Biochemist: The target is protein S100 from Archelosauria, possibly one domain of it: MENLLDDNLLKYFTQYALMEGSTSALSIGGLKNLLQNQFAQYLKGAFSLDNIIKSLDKNNDGKVSFEEFLSIIKRVTGTGQ

The starting minibinder is: PPPTKREVRRVFNQKARLAMEIKRYLKKVKSKRKKEEFKKELLEILDDLVEARTYREKRRVRRKLRRLLRRVKRVVKEEQ

Predicted complex (target, then binder):
Amino acid sequence: MENLLDDNLLKYFTQYALMEGSTSALSIGGLKNLLQNQFAQYLKGAFSLDNIIKSLDKNNDGKVSFEEFLSIIKRVTGTGQ
Amino acid sequence: PPPTKREVRRVFNQKARLAMEIKRYLKKVKSKRKKEEFKKELLEILDDLVEARTYREKRRVRRKLRRLLRRVKRVVKEEQ
């Protein structure tokens, strides 16, 4: 079952990155759209969209790698560490 | 026999690397028509990715990604 989540995450990341013309990373704005469209049910409390974006802005040049994206989703959904 | 966790993870990582590389080369394609055709094919392969249930089906998705990458690279070289 973890494989099905990972495959879906690869699909979503690639789709949203293609929509913005990015080569290998997803913009902060693209991540916001992805989370709102595909994972809205998990965006509450400590995992509000504002908190997620704020934590990313201090260490990123406006881009989110696939590995960072995986880490974020797995924390938000409670499926990973 | 079912695949090991290590084998499954390796195939996933290879698919992820292939998808990112396809995107990198796709940006280099000059022909707008070919670029859109390749984008459409990539999106179709991503649909196959999430629908694949067996390990054989998951490896077939990897093969489709490899073939697409080769085709995109060839077009980029031909346009140079």
């Amino acid at each position: 079952m973890e494989n099905l989540l990972d495959d879906n995450l690869l699909k979503y990341f690639t789709q949203y990155a293609l929509m913005e013309g990015s080569t290998s990373a997803l913009s902060i704005g693209g991540l916001k759209n992805l989370l709102q469209n595909q994972f809205a049910q998990y965006l509450k409390g400590a995992f509000s969209l504002d908190n997620i974006i704020k934590s990313l802005d201090k260490n990123n040049d406006g881009k989110v790698s696939f590995e960072e994206f995986l880490s974020i989703i797995k924390r938000v959904t409670g499926t990973g560490q | 026999p079912p695949p090991t966790k290590r084998e499954v993870r390796r195939v996933f990582n290879q698919k992820a690397r292939l998808a990112m590389e396809i995107k990198r080369y796709l940006k280099k394609v000059k022909s707008k028509r070919k670029k859109e055709e390749f984008k459409k094919e990539l999106l179709e392969i991503l649909d196959d990715l999430v629908e694949a249930r067996t390990y054989r089906e998951k490896r077939r998705v990897r093969r489709k990604l490899r073939r697409l990458l080769r085709r995109v690279k060839r077009v980029v070289k031909e346009e140079q």

Structural biologist: All the structures and effects on binding here come from computer prediction, not laboratory measurement.

Biochemist: Round one mutates binder aspartate 47 to asparagine. Asp47 forms a salt bridge with target Lys11. Is the variant predicted to bind more poorly?

Structural biologist: Yes, far more poorly, with no reliable pose. Asparagine is similar in size but neutral, so the charge probably matters.

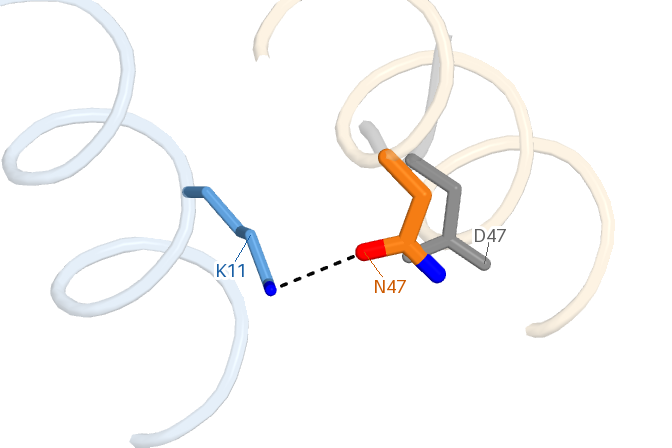
Aspartate 47 to asparagine near target Lys11, with old side chains gray, new ones orange and target residues blue. These views use one predicted model apiece and draw its polar contacts as dashes; a bond that most other predictions lack is treated as absent in the text.

Biochemist: Next come leucine 46 to phenylalanine and valine 50 to aspartate. Both touch target Lys11, with Leu46 also on Thr14 and Val50 on Asn8. What happens to the strength of the modelled complex?

Structural biologist: It weakens greatly, and the pose becomes uncertain. The ring may crowd the interface, or the acid may resist burial.

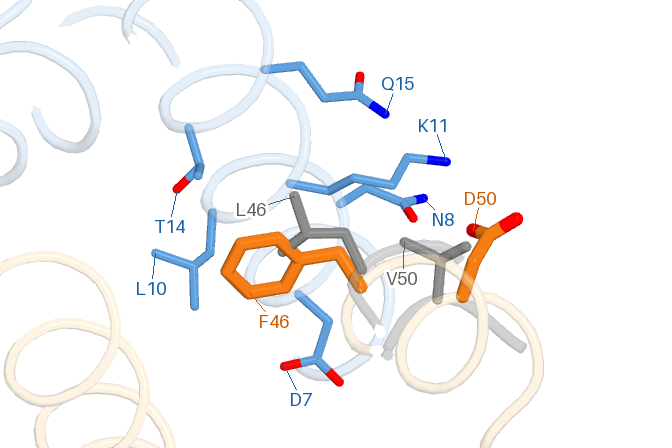
Leucine 46 to phenylalanine and valine 50 to aspartate, with target Asn8, Lys11 and Thr14.

Biochemist: How do arginine 24 to leucine and leucine 42 to glycine affect the computed favourability of binding? Arg24 grazes target Thr23, and Leu42 rests on target Leu18.

Structural biologist: It goes down. Leu24 packs against Thr23 and contacts appear elsewhere, but Gly42 makes no lasting contact. Glycine may also loosen the second helix.

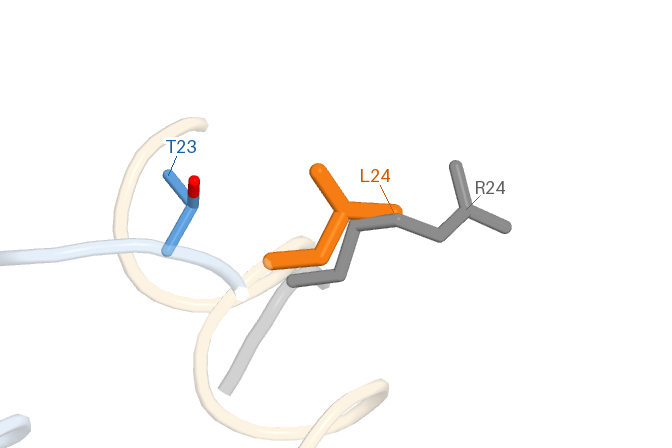
Arginine 24 to leucine beside target Thr23.

Biochemist: Take alanine 16 to leucine with lysine 58 to methionine. Ala16 sits against target Leu10 and Phe66, while Lys58 pairs with target Asp7. Is this predicted to be a poorer binder?

Structural biologist: Yes, much poorer, without a dependable pose. Leucine may be too large there, and methionine cannot form a salt bridge. Either could be responsible.

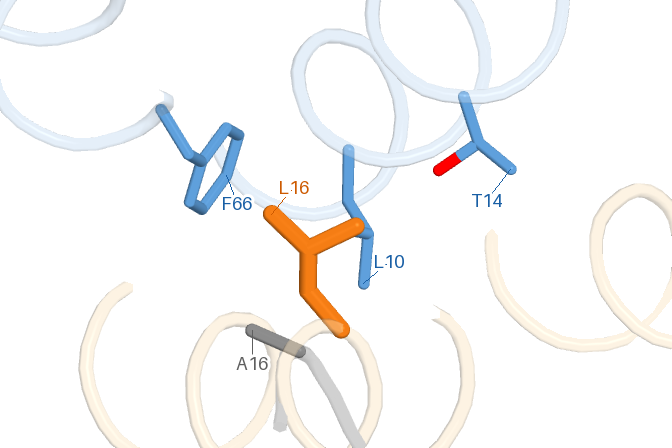
Alanine 16 to leucine, overlaid on the baseline pose near target Leu10 and Phe66.

Biochemist: What do phenylalanine 12 to tyrosine and leucine 49 to asparagine do to predicted strength? Both contact target Leu10, with Phe12 also on Asp6 and Phe66, and Leu49 on Asp7.

Structural biologist: They weaken the complex and leave its arrangement unclear. Both add polarity around Leu10, which plausibly prefers hydrophobic neighbours.

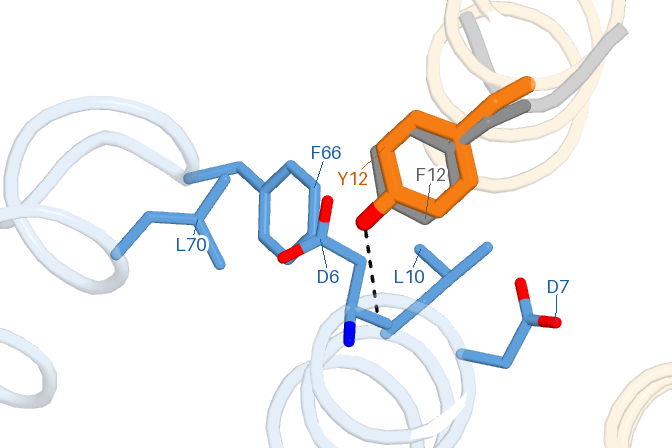
Phenylalanine 12 to tyrosine among target Asp6, Leu10 and Phe66.

Biochemist: Now lysine 58 to tyrosine alone, at the salt bridge to target Asp7. Where does computed favourability go?

Structural biologist: Sharply down, with no trustworthy placement. Together with the methionine variant, this suggests the position needs its positive charge.

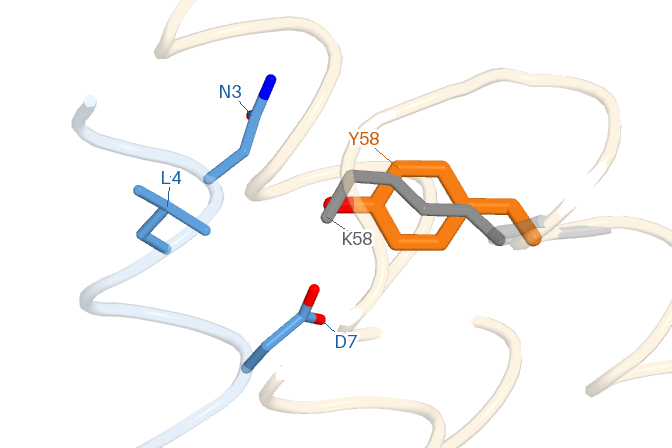
Lysine 58 to tyrosine, overlaid on the baseline pose near target Asp7.

Biochemist: Consider valine 8 to alanine and leucine 43 to phenylalanine. Val8 touches target Asn3, and Leu43 touches target Gln15 and Leu18. Is predicted binding poorer?

Structural biologist: No, about equivalent. Ala8 only brushes Asn3, and Phe43 keeps both partners. The binder's Lys58 bridge and Leu42 contact with Leu18 drop out, so the contacts don't fully explain the tie. The baseline stays.

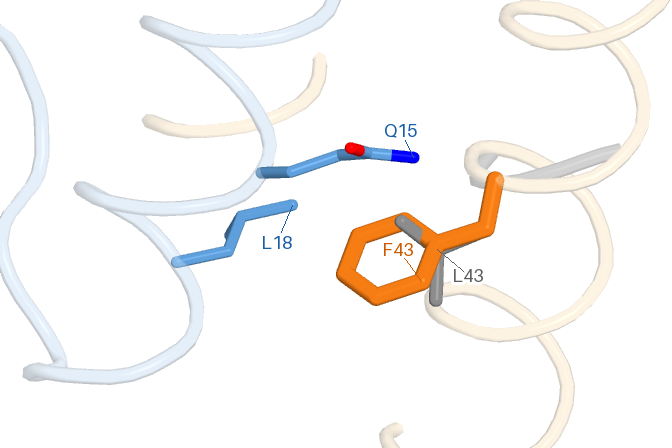
Leucine 43 to phenylalanine against target Gln15 and Leu18.

Biochemist: Then phenylalanine 12 to serine and valine 50 to asparagine, which change the packing on target Asp6, Leu10 and Phe66, and on Asn8 and Lys11, respectively. What happens to the modelled complex?

Structural biologist: It is far weaker, with no clear pose. Both mutations trade hydrophobic surface for polar groups, and serine probably leaves a gap.

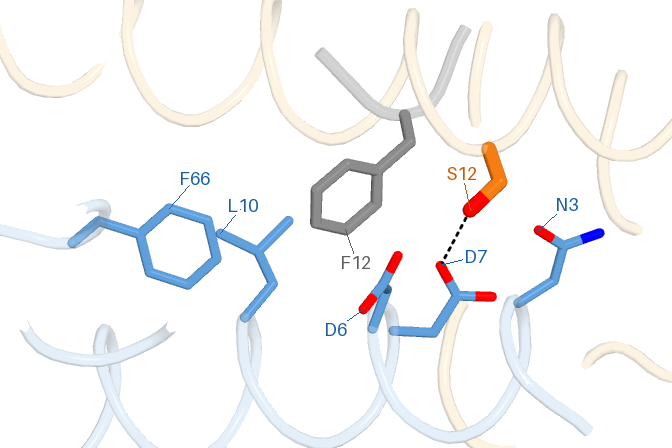
Phenylalanine 12 to serine near target Asp6, Leu10 and Phe66.

Biochemist: How does predicted favourability respond to phenylalanine 12 to tyrosine with alanine 16 to tyrosine? Both original residues lie on target Leu10 and Phe66.

Structural biologist: It falls. Tyr16 retains those partners, but Tyr12 loses Leu10 and merely skims Phe66 and the target's N-terminal region. Two large rings may not fit this patch together.

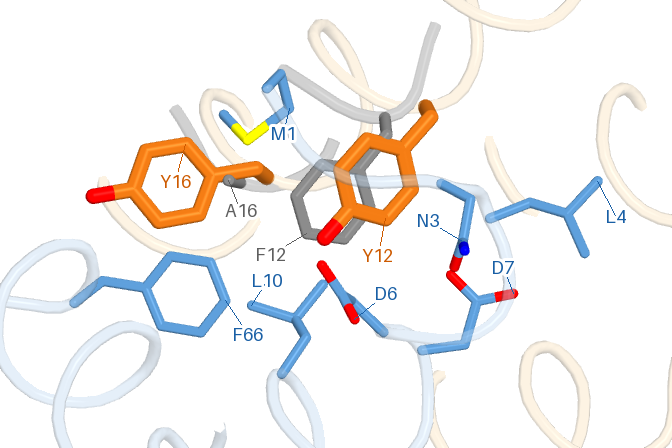
Phenylalanine 12 to tyrosine and alanine 16 to tyrosine, with target Asp6, Leu10 and Phe66.

Biochemist: Next are lysine 5 to arginine and lysine 15 to methionine. Lys5 has no stable contact, and Lys15 forms a salt bridge with target Asp7. Is a poorer binder predicted?

Structural biologist: No, a better one, which becomes the baseline. Arg5 lightly touches target Glu2, and Met15 target Leu10. Binder Leu46 gains Leu10 and Val50 gains Asp7, while Leu42 loses Leu18 and Leu49 loses Leu10. Repacking may help, though neither mutation can be credited alone.

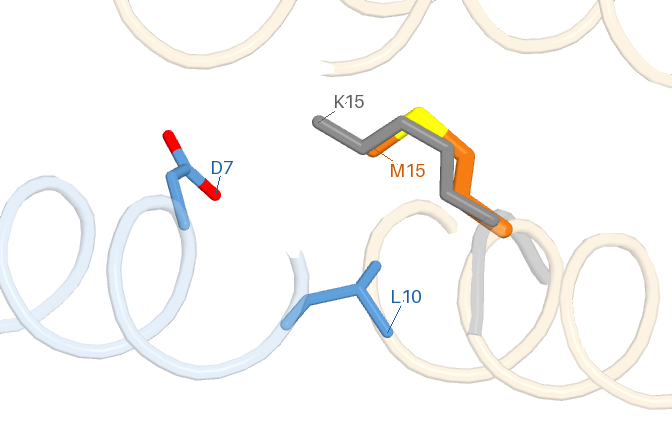
Lysine 15 to methionine near target Asp7 and Leu10.

Biochemist: What about alanine 16 to aspartate with leucine 43 to tyrosine? Ala16 meets target Leu10 and Phe66, and Leu43 now meets target Thr14, Gln15 and Leu18. How does predicted strength change?

Structural biologist: It drops greatly, and no reliable pose emerges. Burying an acid against hydrophobic residues is the likelier cause, since position 43 has already tolerated a ring.

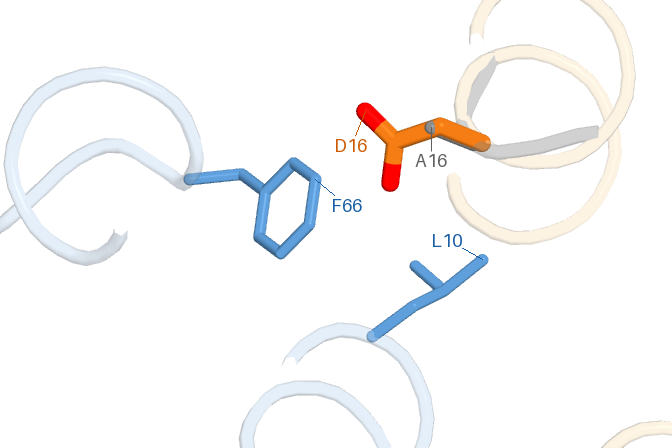
Alanine 16 to aspartate, overlaid on the baseline pose near target Leu10 and Phe66.

Biochemist: How does methionine 15 to proline affect computed favourability? Met15 just reaches target Leu10.

Structural biologist: It goes far down, leaving the pose unresolved. Proline lacks a backbone amide hydrogen and probably distorts the binder's first helix.

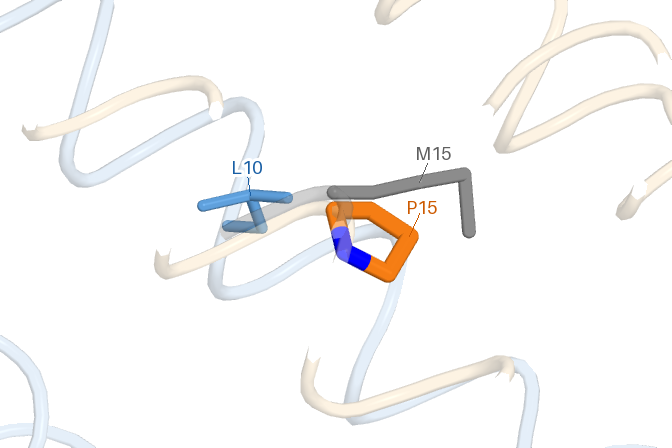
Methionine 15 to proline near target Leu10.

Biochemist: Now arginine 5 to lysine and arginine 53 to valine. These graze target Glu2 and Leu4, respectively. Is the variant expected to bind more poorly?

Structural biologist: Yes. Neither replacement keeps steady contact. Arginine's reach may help at these edges, but such faint contacts offer only a tentative explanation.

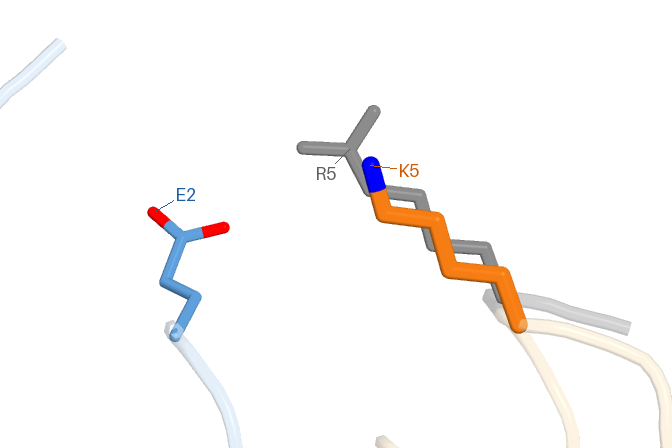
Arginine 5 to lysine near target Glu2.

Biochemist: What do proline 1 to serine and valine 8 to tyrosine do to modelled strength? Pro1 makes no regular contact, and Val8 now only brushes target Asn3.

Structural biologist: They strengthen the complex, and both enter the baseline. Ser1 has no steady partner and Tyr8 likewise just brushes Asn3, so the contacts don't explain the gain.

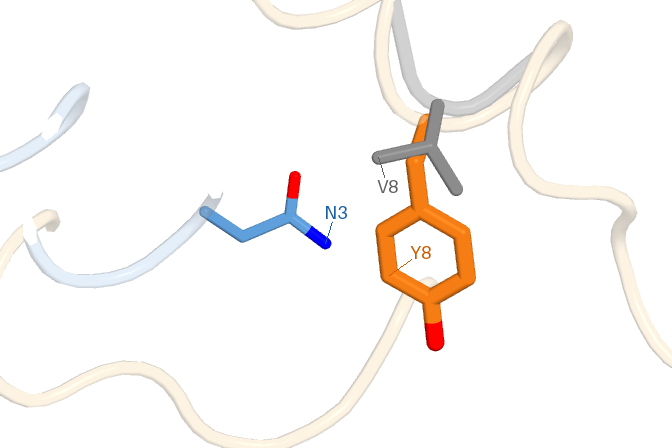
Valine 8 to tyrosine beside target Asn3.

Biochemist: Then leucine 42 to histidine, where the leucine currently rests on target Thr14. How is predicted favourability affected?

Structural biologist: It falls steeply, with no credible pose. A polar ring may pack poorly here or disturb the binder's own fold. A need for leucine's hydrophobic shape would fit the glycine variant too.

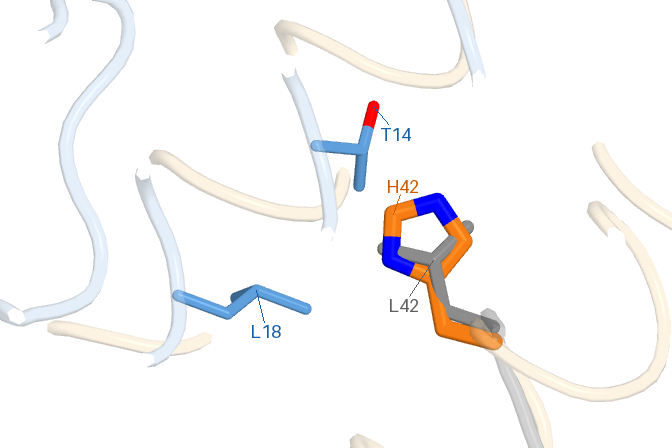
Leucine 42 to histidine, overlaid on the baseline pose near target Thr14 and Leu18.

Biochemist: Take lysine 23 to leucine. Lys23 contacts target Leu18 and Thr23, and hydrogen bonds to that threonine's backbone. Is predicted binding poorer?

Structural biologist: No, it is better, and this becomes the baseline. Leu23 gives up the hydrogen bond but nestles against target Thr14, Leu18, Thr23 and Ser24, probably burying more easily than a charged residue. Binder Tyr8 also gains packing on target Asp6 and hydrogen bonds to Asp7 and the Asn3 backbone.

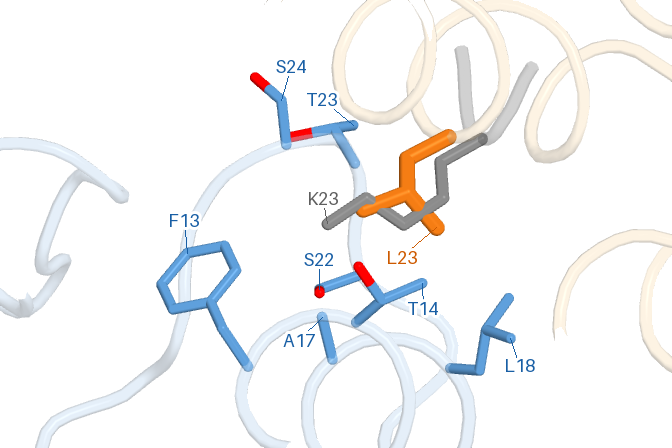
Lysine 23 to leucine among target Thr14, Leu18, Thr23 and Ser24.

Biochemist: Consider arginine 24 to serine and lysine 39 to arginine. Arg24 packs against and hydrogen bonds to target Ser24, while Lys39 touches target Leu18. What happens to predicted strength?

Structural biologist: Nothing notable, so the baseline stands. The new serine only skims target Ser22 and Ser24, while Arg39 keeps Leu18 and hydrogen bonds to Ser22. The loss and gain may cancel.

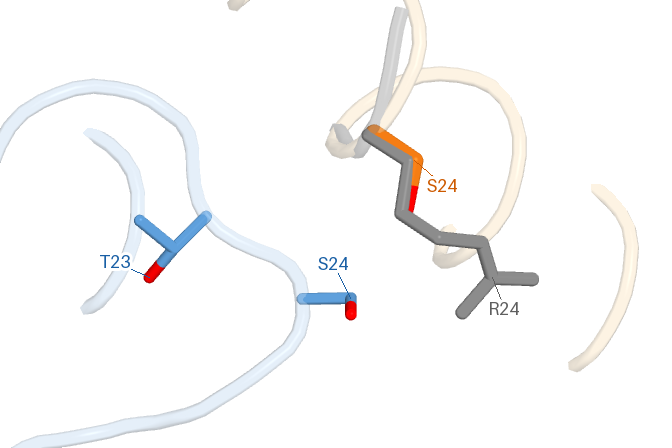
Arginine 24 to serine near target Thr23 and Ser24.

Biochemist: How do leucine 42 to aspartate and lysine 58 to glutamate affect computed favourability? Leu42 touches target Thr14, and Lys58 pairs with target Asp7.

Structural biologist: It goes far down, with no dependable pose. Aspartate puts charge at a packing position, and glutamate probably repels Asp7.

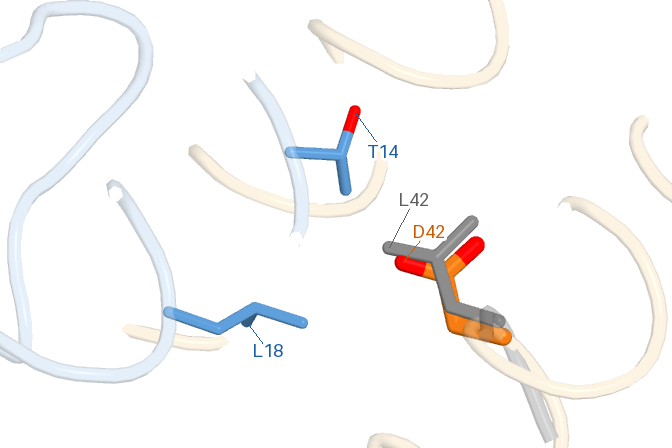
Leucine 42 to aspartate, overlaid on the baseline pose near target Thr14 and Leu18.

Biochemist: Which design comes out best overall?

Structural biologist: The one carrying Ser1, Arg5, Tyr8, Met15 and Leu23. It is predicted to bind far better than the start, with a confidently modelled interface: SPPTRREYRRVFNQMARLAMEILRYLKKVKSKRKKEEFKKELLEILDDLVEARTYREKRRVRRKLRRLLRRVKRVVKEEQ

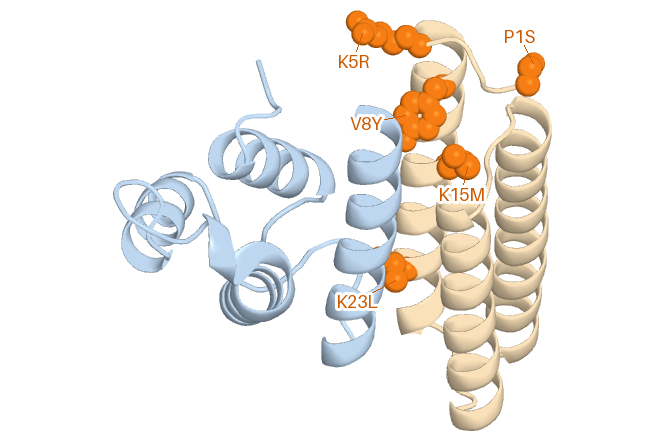
The final complex, with the target pale blue, the binder pale orange and mutated side chains as orange spheres.

Biochemist: So what does this target want from a binder?

Structural biologist: The predictions favour a hydrophobic centre flanked by matched charges. Binder Phe12 and the small Ala16 cover target Leu10 and Phe66, with Met20 on Phe13 and Phe66. Binder Leu42, Leu43, Leu46, Leu49 and Val50 line the target helix from Asp7 to Leu18. Leucine suits position 23, beside the target loop, and Tyr8 offers hydrogen bonds near the target's N-terminus.

They also favour keeping Asp47 opposite target Lys11 and Lys58 opposite target Asp7, whereas the binder's Lys15 salt bridge appears dispensable. They disfavour proline within the first helix, polar replacements at 12, 42, 49 and 50, and bulk or charge at 16. Apart from Pro15 and His42, those warnings rest on paired mutations, so the blame on any one position is less certain.